Editing a minibinder against an Aggregatibacter regulator of late transcription

The target was the positive regulator of late transcription from Aggregatibacter, or possibly one domain of it: MTLQAKSTQEEALPSEKIKGKYEGLIGEMFDVLINEFEKNSKTKNEALELAESTVLTIANYFGGRSFYLPNGTRLKAQIRANRIFKEFKGDNMNELTRKYSLSSPHIYAILRKQQKLRKMNQ

The starting binder had 88 residues: SEEEREELVKALRERANVLGEKLKKAAEEDDDEETLKLLQQAFALFKEYSKAGLSDEELGEIAFEMFVLGGDDPELAEDVARNVVKDV

Predicted complex (target, then binder):
Amino acid sequence: MTLQAKSTQEEALPSEKIKGKYEGLIGEMFDVLINEFEKNSKTKNEALELAESTVLTIANYFGGRSFYLPNGTRLKAQIRANRIFKEFKGDNMNELTRKYSLSSPHIYAILRKQQKLRKMNQ
Amino acid sequence: SEEEREELVKALRERANVLGEKLKKAAEEDDDEETLKLLQQAFALFKEYSKAGLSDEELGEIAFEMFVLGGDDPELAEDVARNVVKDV
């Protein structure tokens, strides 16, 4: 009987506990994720729960490891490269150059790199 | 003339082989900037020889050879060679 009431009360405070208690970039990570989830039609409570789950998942996988997080421009380029490779059909170069605002040589450079990466990961 | 055409094909193949070797090295060194630079040079090279009168078939064969030398799988090399010919 009392377990449900206790859970509800603790959920009412998570946002202040998360932001106010974390040092360094963790607090900023929560703020960024919460804002992003609210932009995607999540309620405040849903955004808080997703942010917490996401951060914990990342921490469980990467915790204790040192790594470099590239800026968003580099990550966007990697995402774009993956999309270009999936969309390439052999005869649609002109469509890709228009869609992505890239030259044909640049798209071919992306295709070569993507194929190499996929071979190495097999 | 036939002699002039044969000289153009030989010249293109020699220049394409140099680019292919450099593309292979750039890929081995994971040098993305050099790869893009070399591919820009390759497209310009095939455009030059298309304007000089080589056929789409001649251009496509040599482009395919260059991309295979550069480390592409034959399937990608064939697709890329076809697109280089269409772009020039």

The site was largely helical. Target P105, Y108 and A109 offered a packing surface, flanked by basic R112, K113, K116 and K119 on one side and by F88, G90, M93 and S104 on another. All structures and binding effects here were computed, not measured. Each round edited the best design so far, called the parent.

1. D72K+D73L replaced two binder loop aspartates that formed salt bridges with target R112 and K119, respectively. The pair made for a far worse predicted binder, and the parent stayed. The variant could not be placed reliably on the target. Removing both acids and introducing a lysine probably spoiled the charge match with this basic patch.

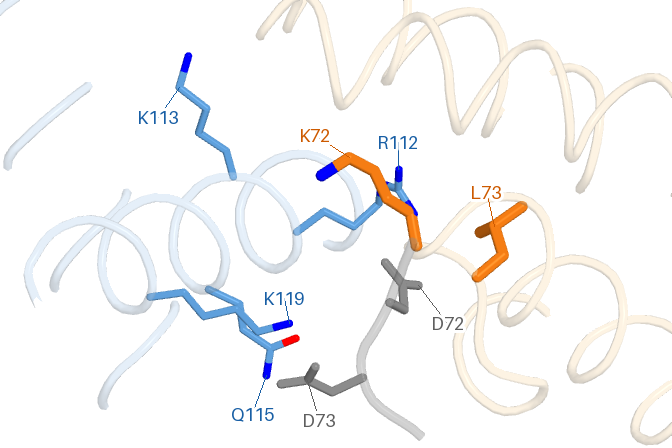
D72K+D73L laid onto the parent's pose near target R112, K113, Q115 and K119, with old side chains gray, new ones orange and target residues blue. Only one of the repeated predictions is pictured each time, with dashes for its possible hydrogen bonds; a bond that most other predictions lack is treated as absent in the text.

2. L39Y changed a leucine in binder helix 2 that lay against target P105, Y108 and A109. The modelled interface was worse than the parent's, and the edit was dropped. Tyrosine kept those partners and reached target R112, while binder D79 gained a backbone hydrogen bond with Y108. Despite the added contacts, the ring may have been too bulky here.

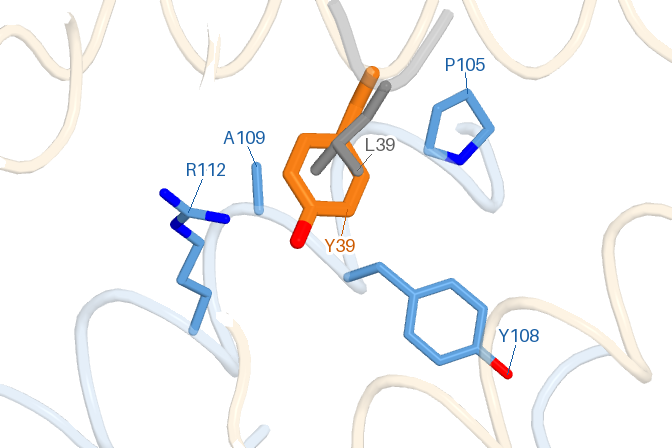
L39Y beside target P105, Y108, A109 and R112.

3. Consider L76F, in binder helix 4, where leucine touched target L111, R112 and Q115. It made no appreciable difference to predicted binding and was not kept. Phenylalanine held the same contacts and added target F88, suggesting room for a larger hydrophobe but little reward for it.

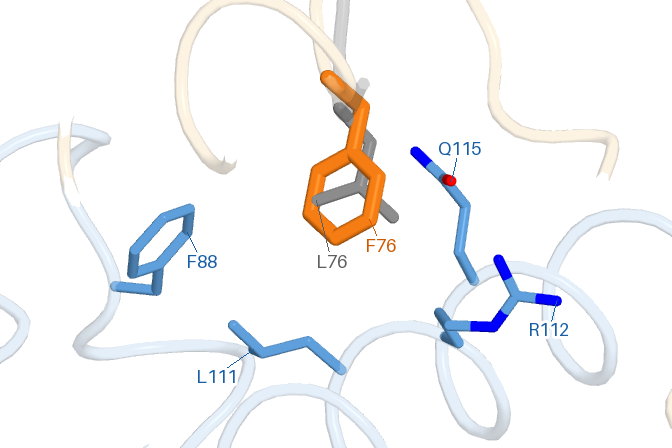
L76F among target F88, L111, R112 and Q115.

4. D87E lengthened an acid in binder helix 4 that hydrogen-bonded to target S104. With this edit, predicted binding improved, and the variant became the parent. Glutamate made the same bond, so the contacts alone did not explain the gain; its extra methylene may have allowed a more comfortable geometry.

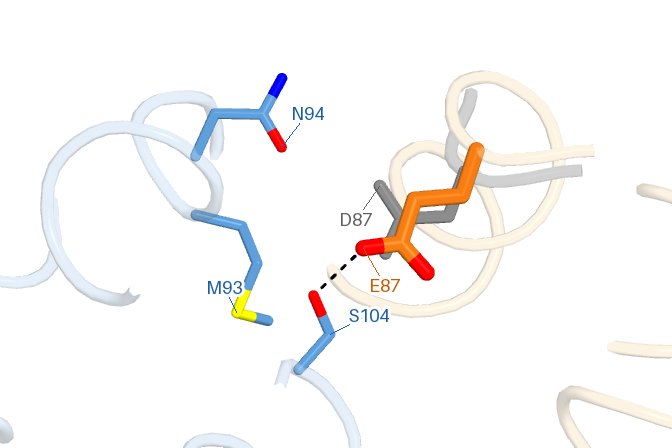
D87E near target M93, N94 and S104.

5. L23V+D73N altered binder L23 in helix 1, which had a backbone hydrogen bond with target R112, and loop residue D73, which touched target Q115 and paired with K119. The set underperformed the parent in the prediction and was discarded. Valine only grazed R112, and asparagine hydrogen-bonded to Q115 without the salt bridge. Either loss could have outweighed a new bridge from binder D30 to target K116.

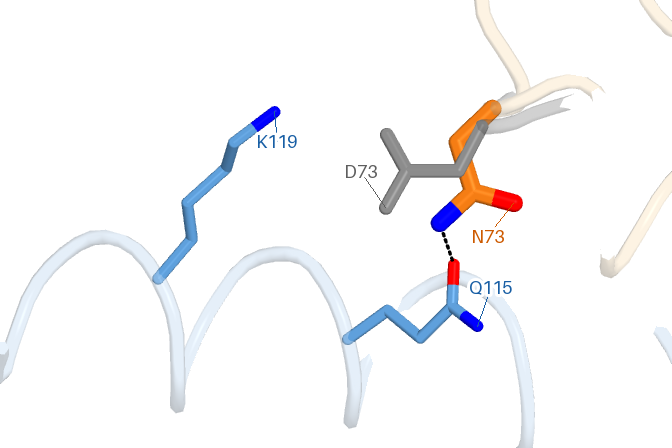
D73N with target Q115 and K119.

6. D73E+V80A lengthened the loop acid beside target Q115 and K119 and trimmed a helix 4 valine resting on target Y108. The result was an essentially unchanged predicted binder, so the parent stayed. Glutamate retained the salt bridge and added a backbone hydrogen bond with Q115, while alanine still reached Y108. Both positions apparently kept their roles.

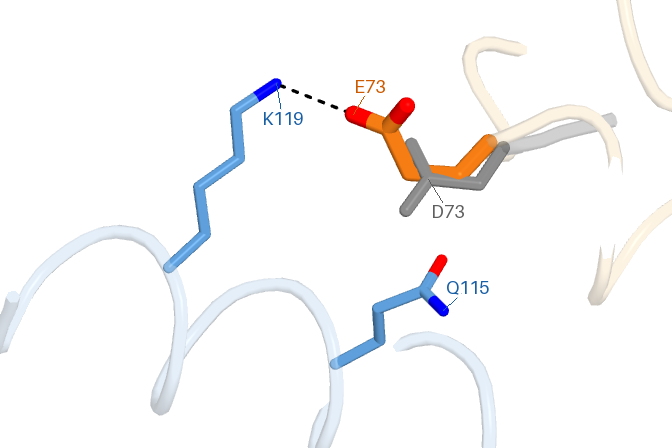
D73E with target Q115 and K119.

7. A27D+D79L+N83H spanned binder helices 1 and 4. A27 had a backbone hydrogen bond with target K116, D79 lay against target F88 and G90, and N83 touched M93 and bonded to the G90 backbone. The computed interface was about equal to the parent's, and the set was not kept. D27 added a salt bridge to K116, L79 preserved the packing, and H83 exchanged the G90 bond for one to target S104. Gains and losses may have cancelled.

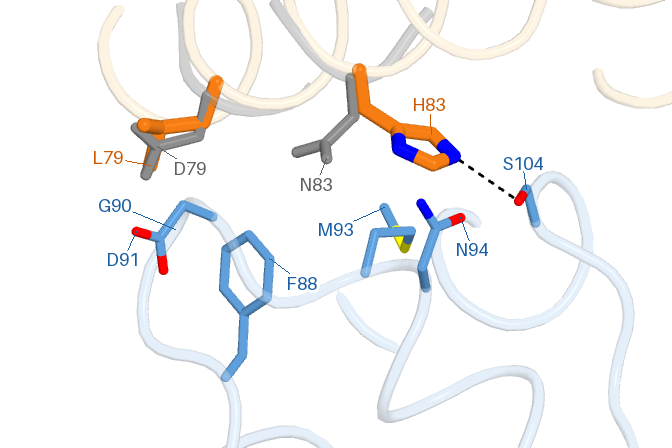
N83H and D79L near target F88, G90, M93 and S104.

8. Take L36Y+F67H: binder L36 in helix 2 touched target P105 and H106, and F67 in helix 3 met target Y108. The pair hurt predicted binding and was dropped. Y36 kept its partners, but H67 made no lasting contact, and binder D72 also lost its packing against Y108. Poorer coverage of that ring was a plausible cause, though neither edit was tested alone.

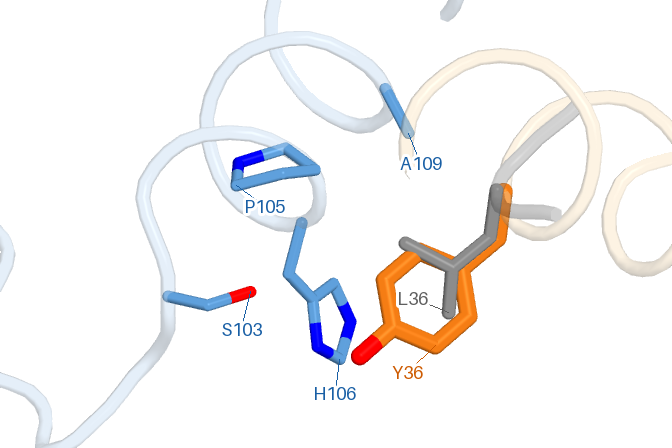
L36Y near target P105, H106 and A109.

9. D32R+F43A changed two residues in binder helix 2, an aspartate paired with target K113 and a phenylalanine covering target S104 and P105. Here predicted binding suffered severely, and the parent stayed. No dependable bound arrangement emerged. Charge repulsion near K113, the loss of aromatic packing, or both could have been responsible.

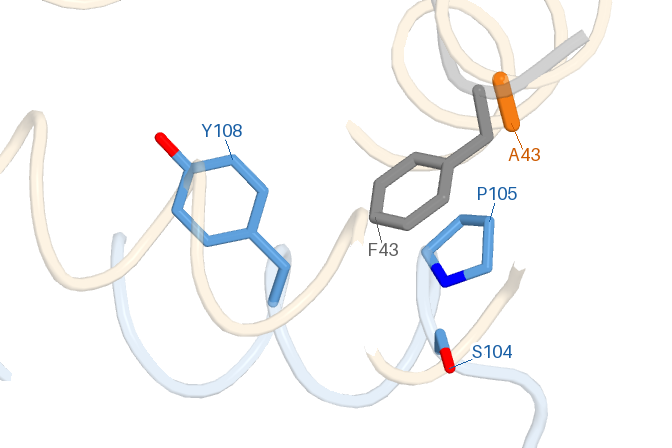
F43A laid onto the parent's pose beside target S104, P105 and Y108.

10. F67W+K86F enlarged the binder ring touching target Y108 and replaced a helix 4 lysine that just brushed target D91. In the calculation, the set fell far below the parent and was discarded. Neither new residue held a steady target contact, and binder D72 stopped packing against Y108. Tryptophan may have fitted poorly where phenylalanine sat, although K86F could also have contributed.

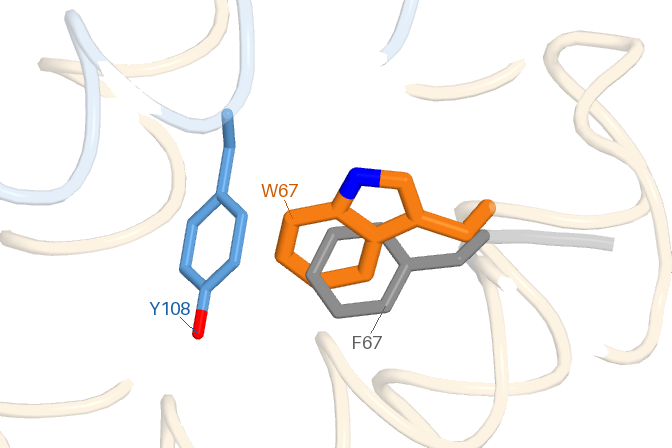
F67W with target Y108.

11. D30E+D32L+D79N edited binder loop residue D30 and nearby D32, both salt-bridged to target K113, along with D79, which touched target F88 and G90. Together they made for a far worse predicted binder and were dropped. The pose was too uncertain to assign contacts. Since position 79 had tolerated losing its charge in round 7, disruption of the acids around K113 seemed the likelier cause.

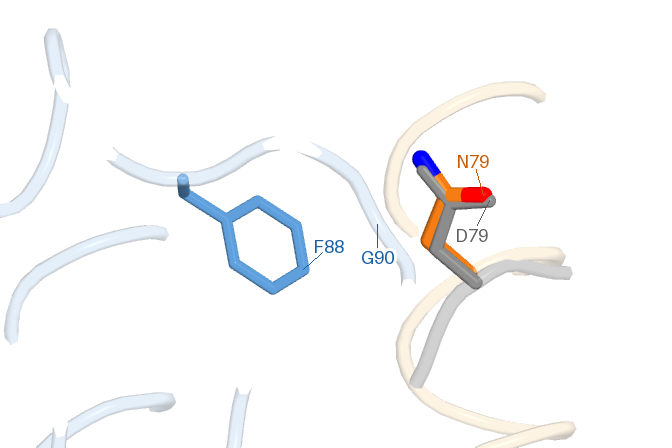
D79N with target F88 and G90.

12. D72E extended the binder loop aspartate that hydrogen-bonded to target Y108, formed a salt bridge with R112 and lay against both. The predicted interface was worse than the parent's, so aspartate stayed. Glutamate held R112 but lost Y108, and binder L76 lost contact with R112. Charge alone was apparently insufficient, with the shorter side chain better placed to serve both partners.

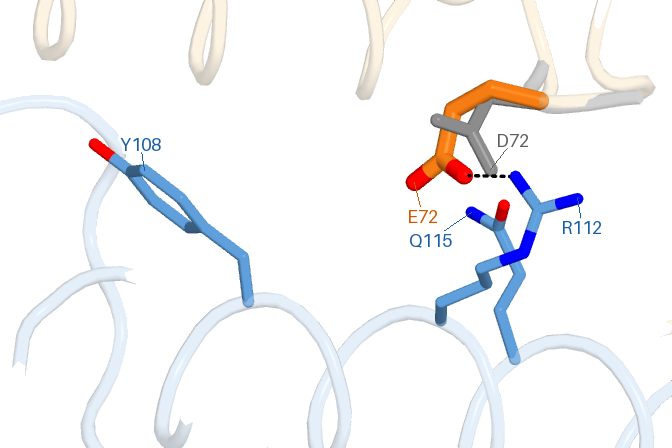
D72E near target Y108, R112 and Q115.

13. Now take L39A+Q41E, in binder helix 2. L39 touched target P105, Y108 and A109, whereas Q41 had no consistent target partner. The pair helped predicted binding and was carried forward. A39 retained P105 and Y108, and E41 remained out of contact. Binder T35 picked up target A109 and binder F43 reached Y108, although some packing was lost elsewhere. A smaller residue may have let the helix settle differently, but the added negative charge could also have suited the basic site.

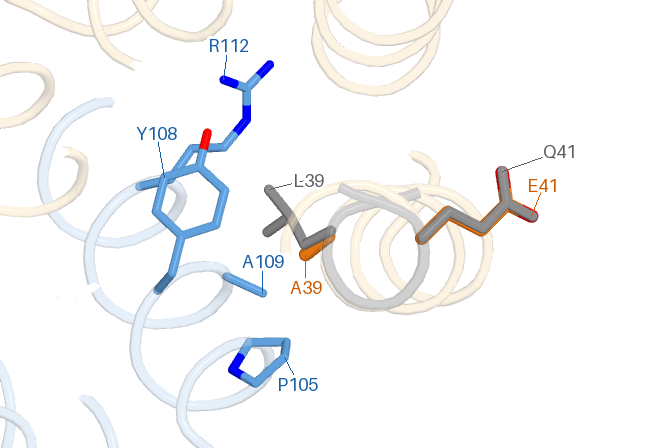
L39A+Q41E with target P105, Y108, A109 and R112.

14. F43V shrank the helix 2 side chain that now spanned target S104, P105 and Y108. With this edit, modelled binding suffered, and phenylalanine was retained. Valine scarcely reached P105, and binder N83 lost its bond to the target G90 backbone. The broad ring probably supplied coverage that a short, branched side chain could not.

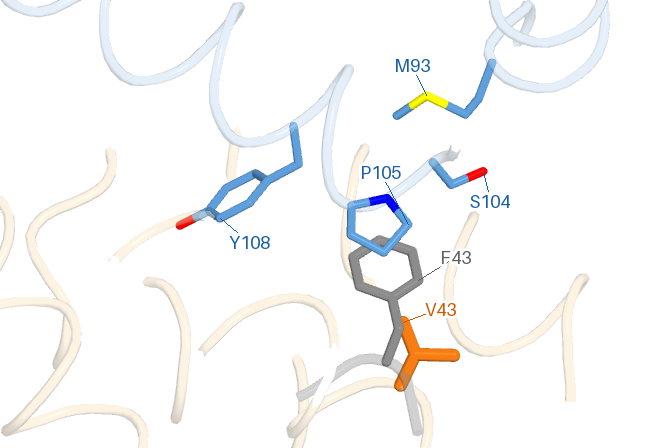
F43V near target M93, S104, P105 and Y108.

15. T35W+V80Y put aromatics at binder T35 in helix 2, which touched target A109, and V80 in helix 4, which touched target M93 and Y108. The set was predicted to underperform the parent by a wide margin and was dropped. W35 added target Y108 and R112, and Y80 added S104, but binder L23 and A27 lost their backbone hydrogen bonds with R112 and K116. The combined bulk may have wedged helix 1 away from the target.

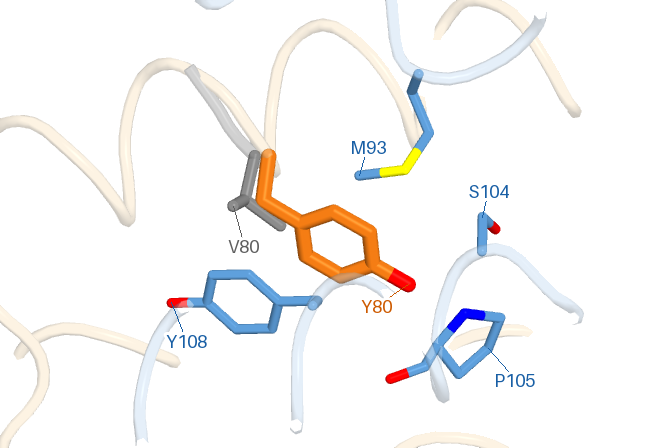
V80Y among target M93, S104, P105 and Y108.

16. A27G+L59I+E87N changed binder A27, with its backbone bond to target K116, L59 in helix 3, which had no regular target contact, and E87, which bonded to target S104. They made for a better predicted binder, and this became the parent. G27 kept its bond and I59 stayed out of contact. N87 switched to target N94, which binder N83 also engaged while releasing G90. That rearranged polar network may have helped, though no edit was isolated.

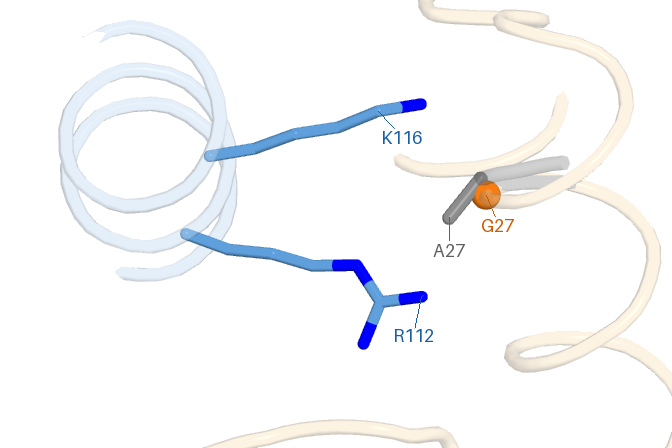
A27G near target R112 and K116.

17. A39L+F67Y+D73R edited binder A39 on target P105 and Y108, F67 on Y108, and D73 beside target Q115 and K119. The computed interface was far worse than the parent's, and the set was discarded. L39 regained target A109 and Y67 kept Y108, but R73 put a positive charge near K119 in place of the salt bridge. Binder F43 also lost Y108, and binder D30 lost target K113. Repulsion was a likely contributor, perhaps compounded by crowding.

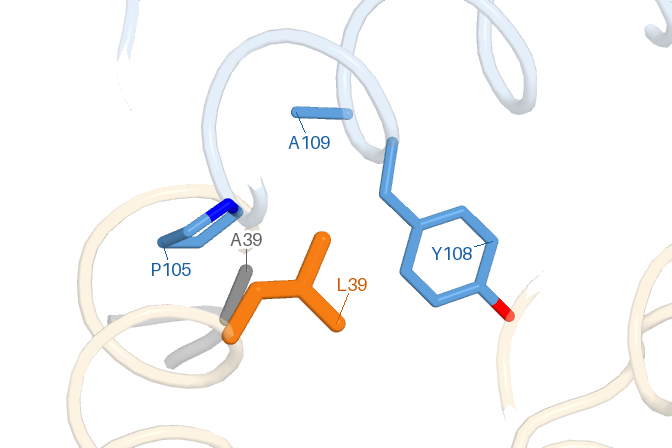
A39L beside target P105, Y108 and A109.

18. Consider K86D, a charge reversal in binder helix 4, where lysine now hydrogen-bonded to the backbone of target D91. It left predicted binding about the same and was not kept. Aspartate only skimmed target N94, while binder R82 gained a bond to the target G90 backbone, possibly compensating for the one lost.

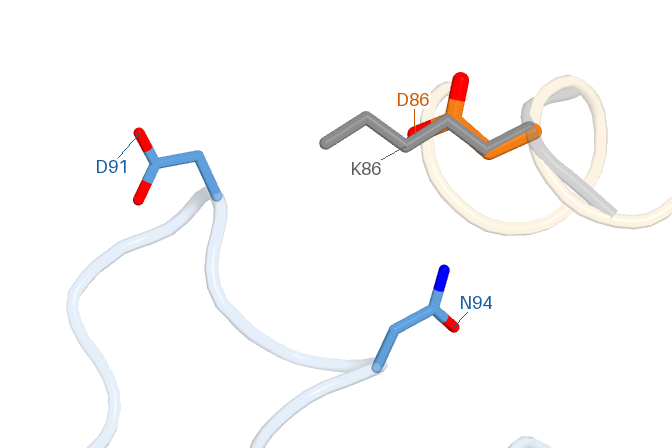
K86D near target D91 and N94.

The best design came from round 16 and carried A27G+L39A+Q41E+L59I+D87N relative to the start. It had a confidently modelled interface and was predicted to bind far better than the starting binder: SEEEREELVKALRERANVLGEKLKKAGEEDDDEETLKLAQEAFALFKEYSKAGLSDEEIGEIAFEMFVLGGDDPELAEDVARNVVKNV

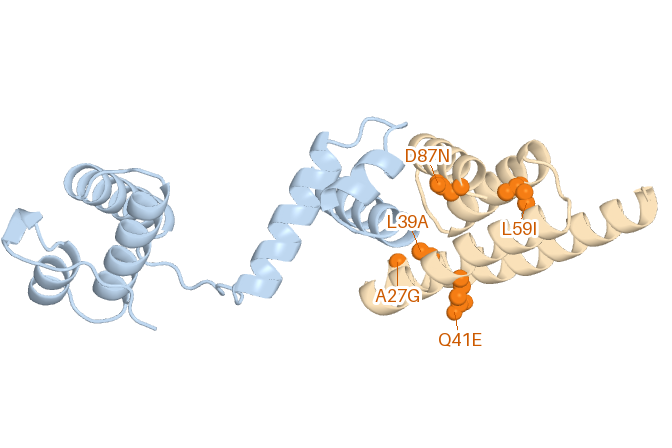
The final complex, with the target pale blue, the binder pale orange and side chains that differ from the start as orange spheres.

The predictions favored a binder that met the target's basic patch with acids: binder D30 and D32 toward K113, D30 also toward K116, D72 toward R112 and D73 toward K119. Position 72 preferred aspartate, which also bonded to target Y108, whereas 73 appeared to accept glutamate. Backbone hydrogen bonds at binder positions 23, 27 and 70 further engaged target R112 and K116.

Around target P105 and Y108, the favored binder had phenylalanine at 43 and 67, alanine at 39 and a small hydrophobe at 80. The case for F43 and against tyrosine at 39 came from single edits, while the rest relied on combinations. Binder position 76 accepted leucine or phenylalanine. The edge near target G90 to N94 was more forgiving, with asparagines at binder 83 and 87 bonding to N94 in the best design. The predictions argued against removing or reversing the acids facing the basic patch, shrinking F43, replacing F67, or crowding positions 35, 39 and 80 with large rings, even when those rings added contacts.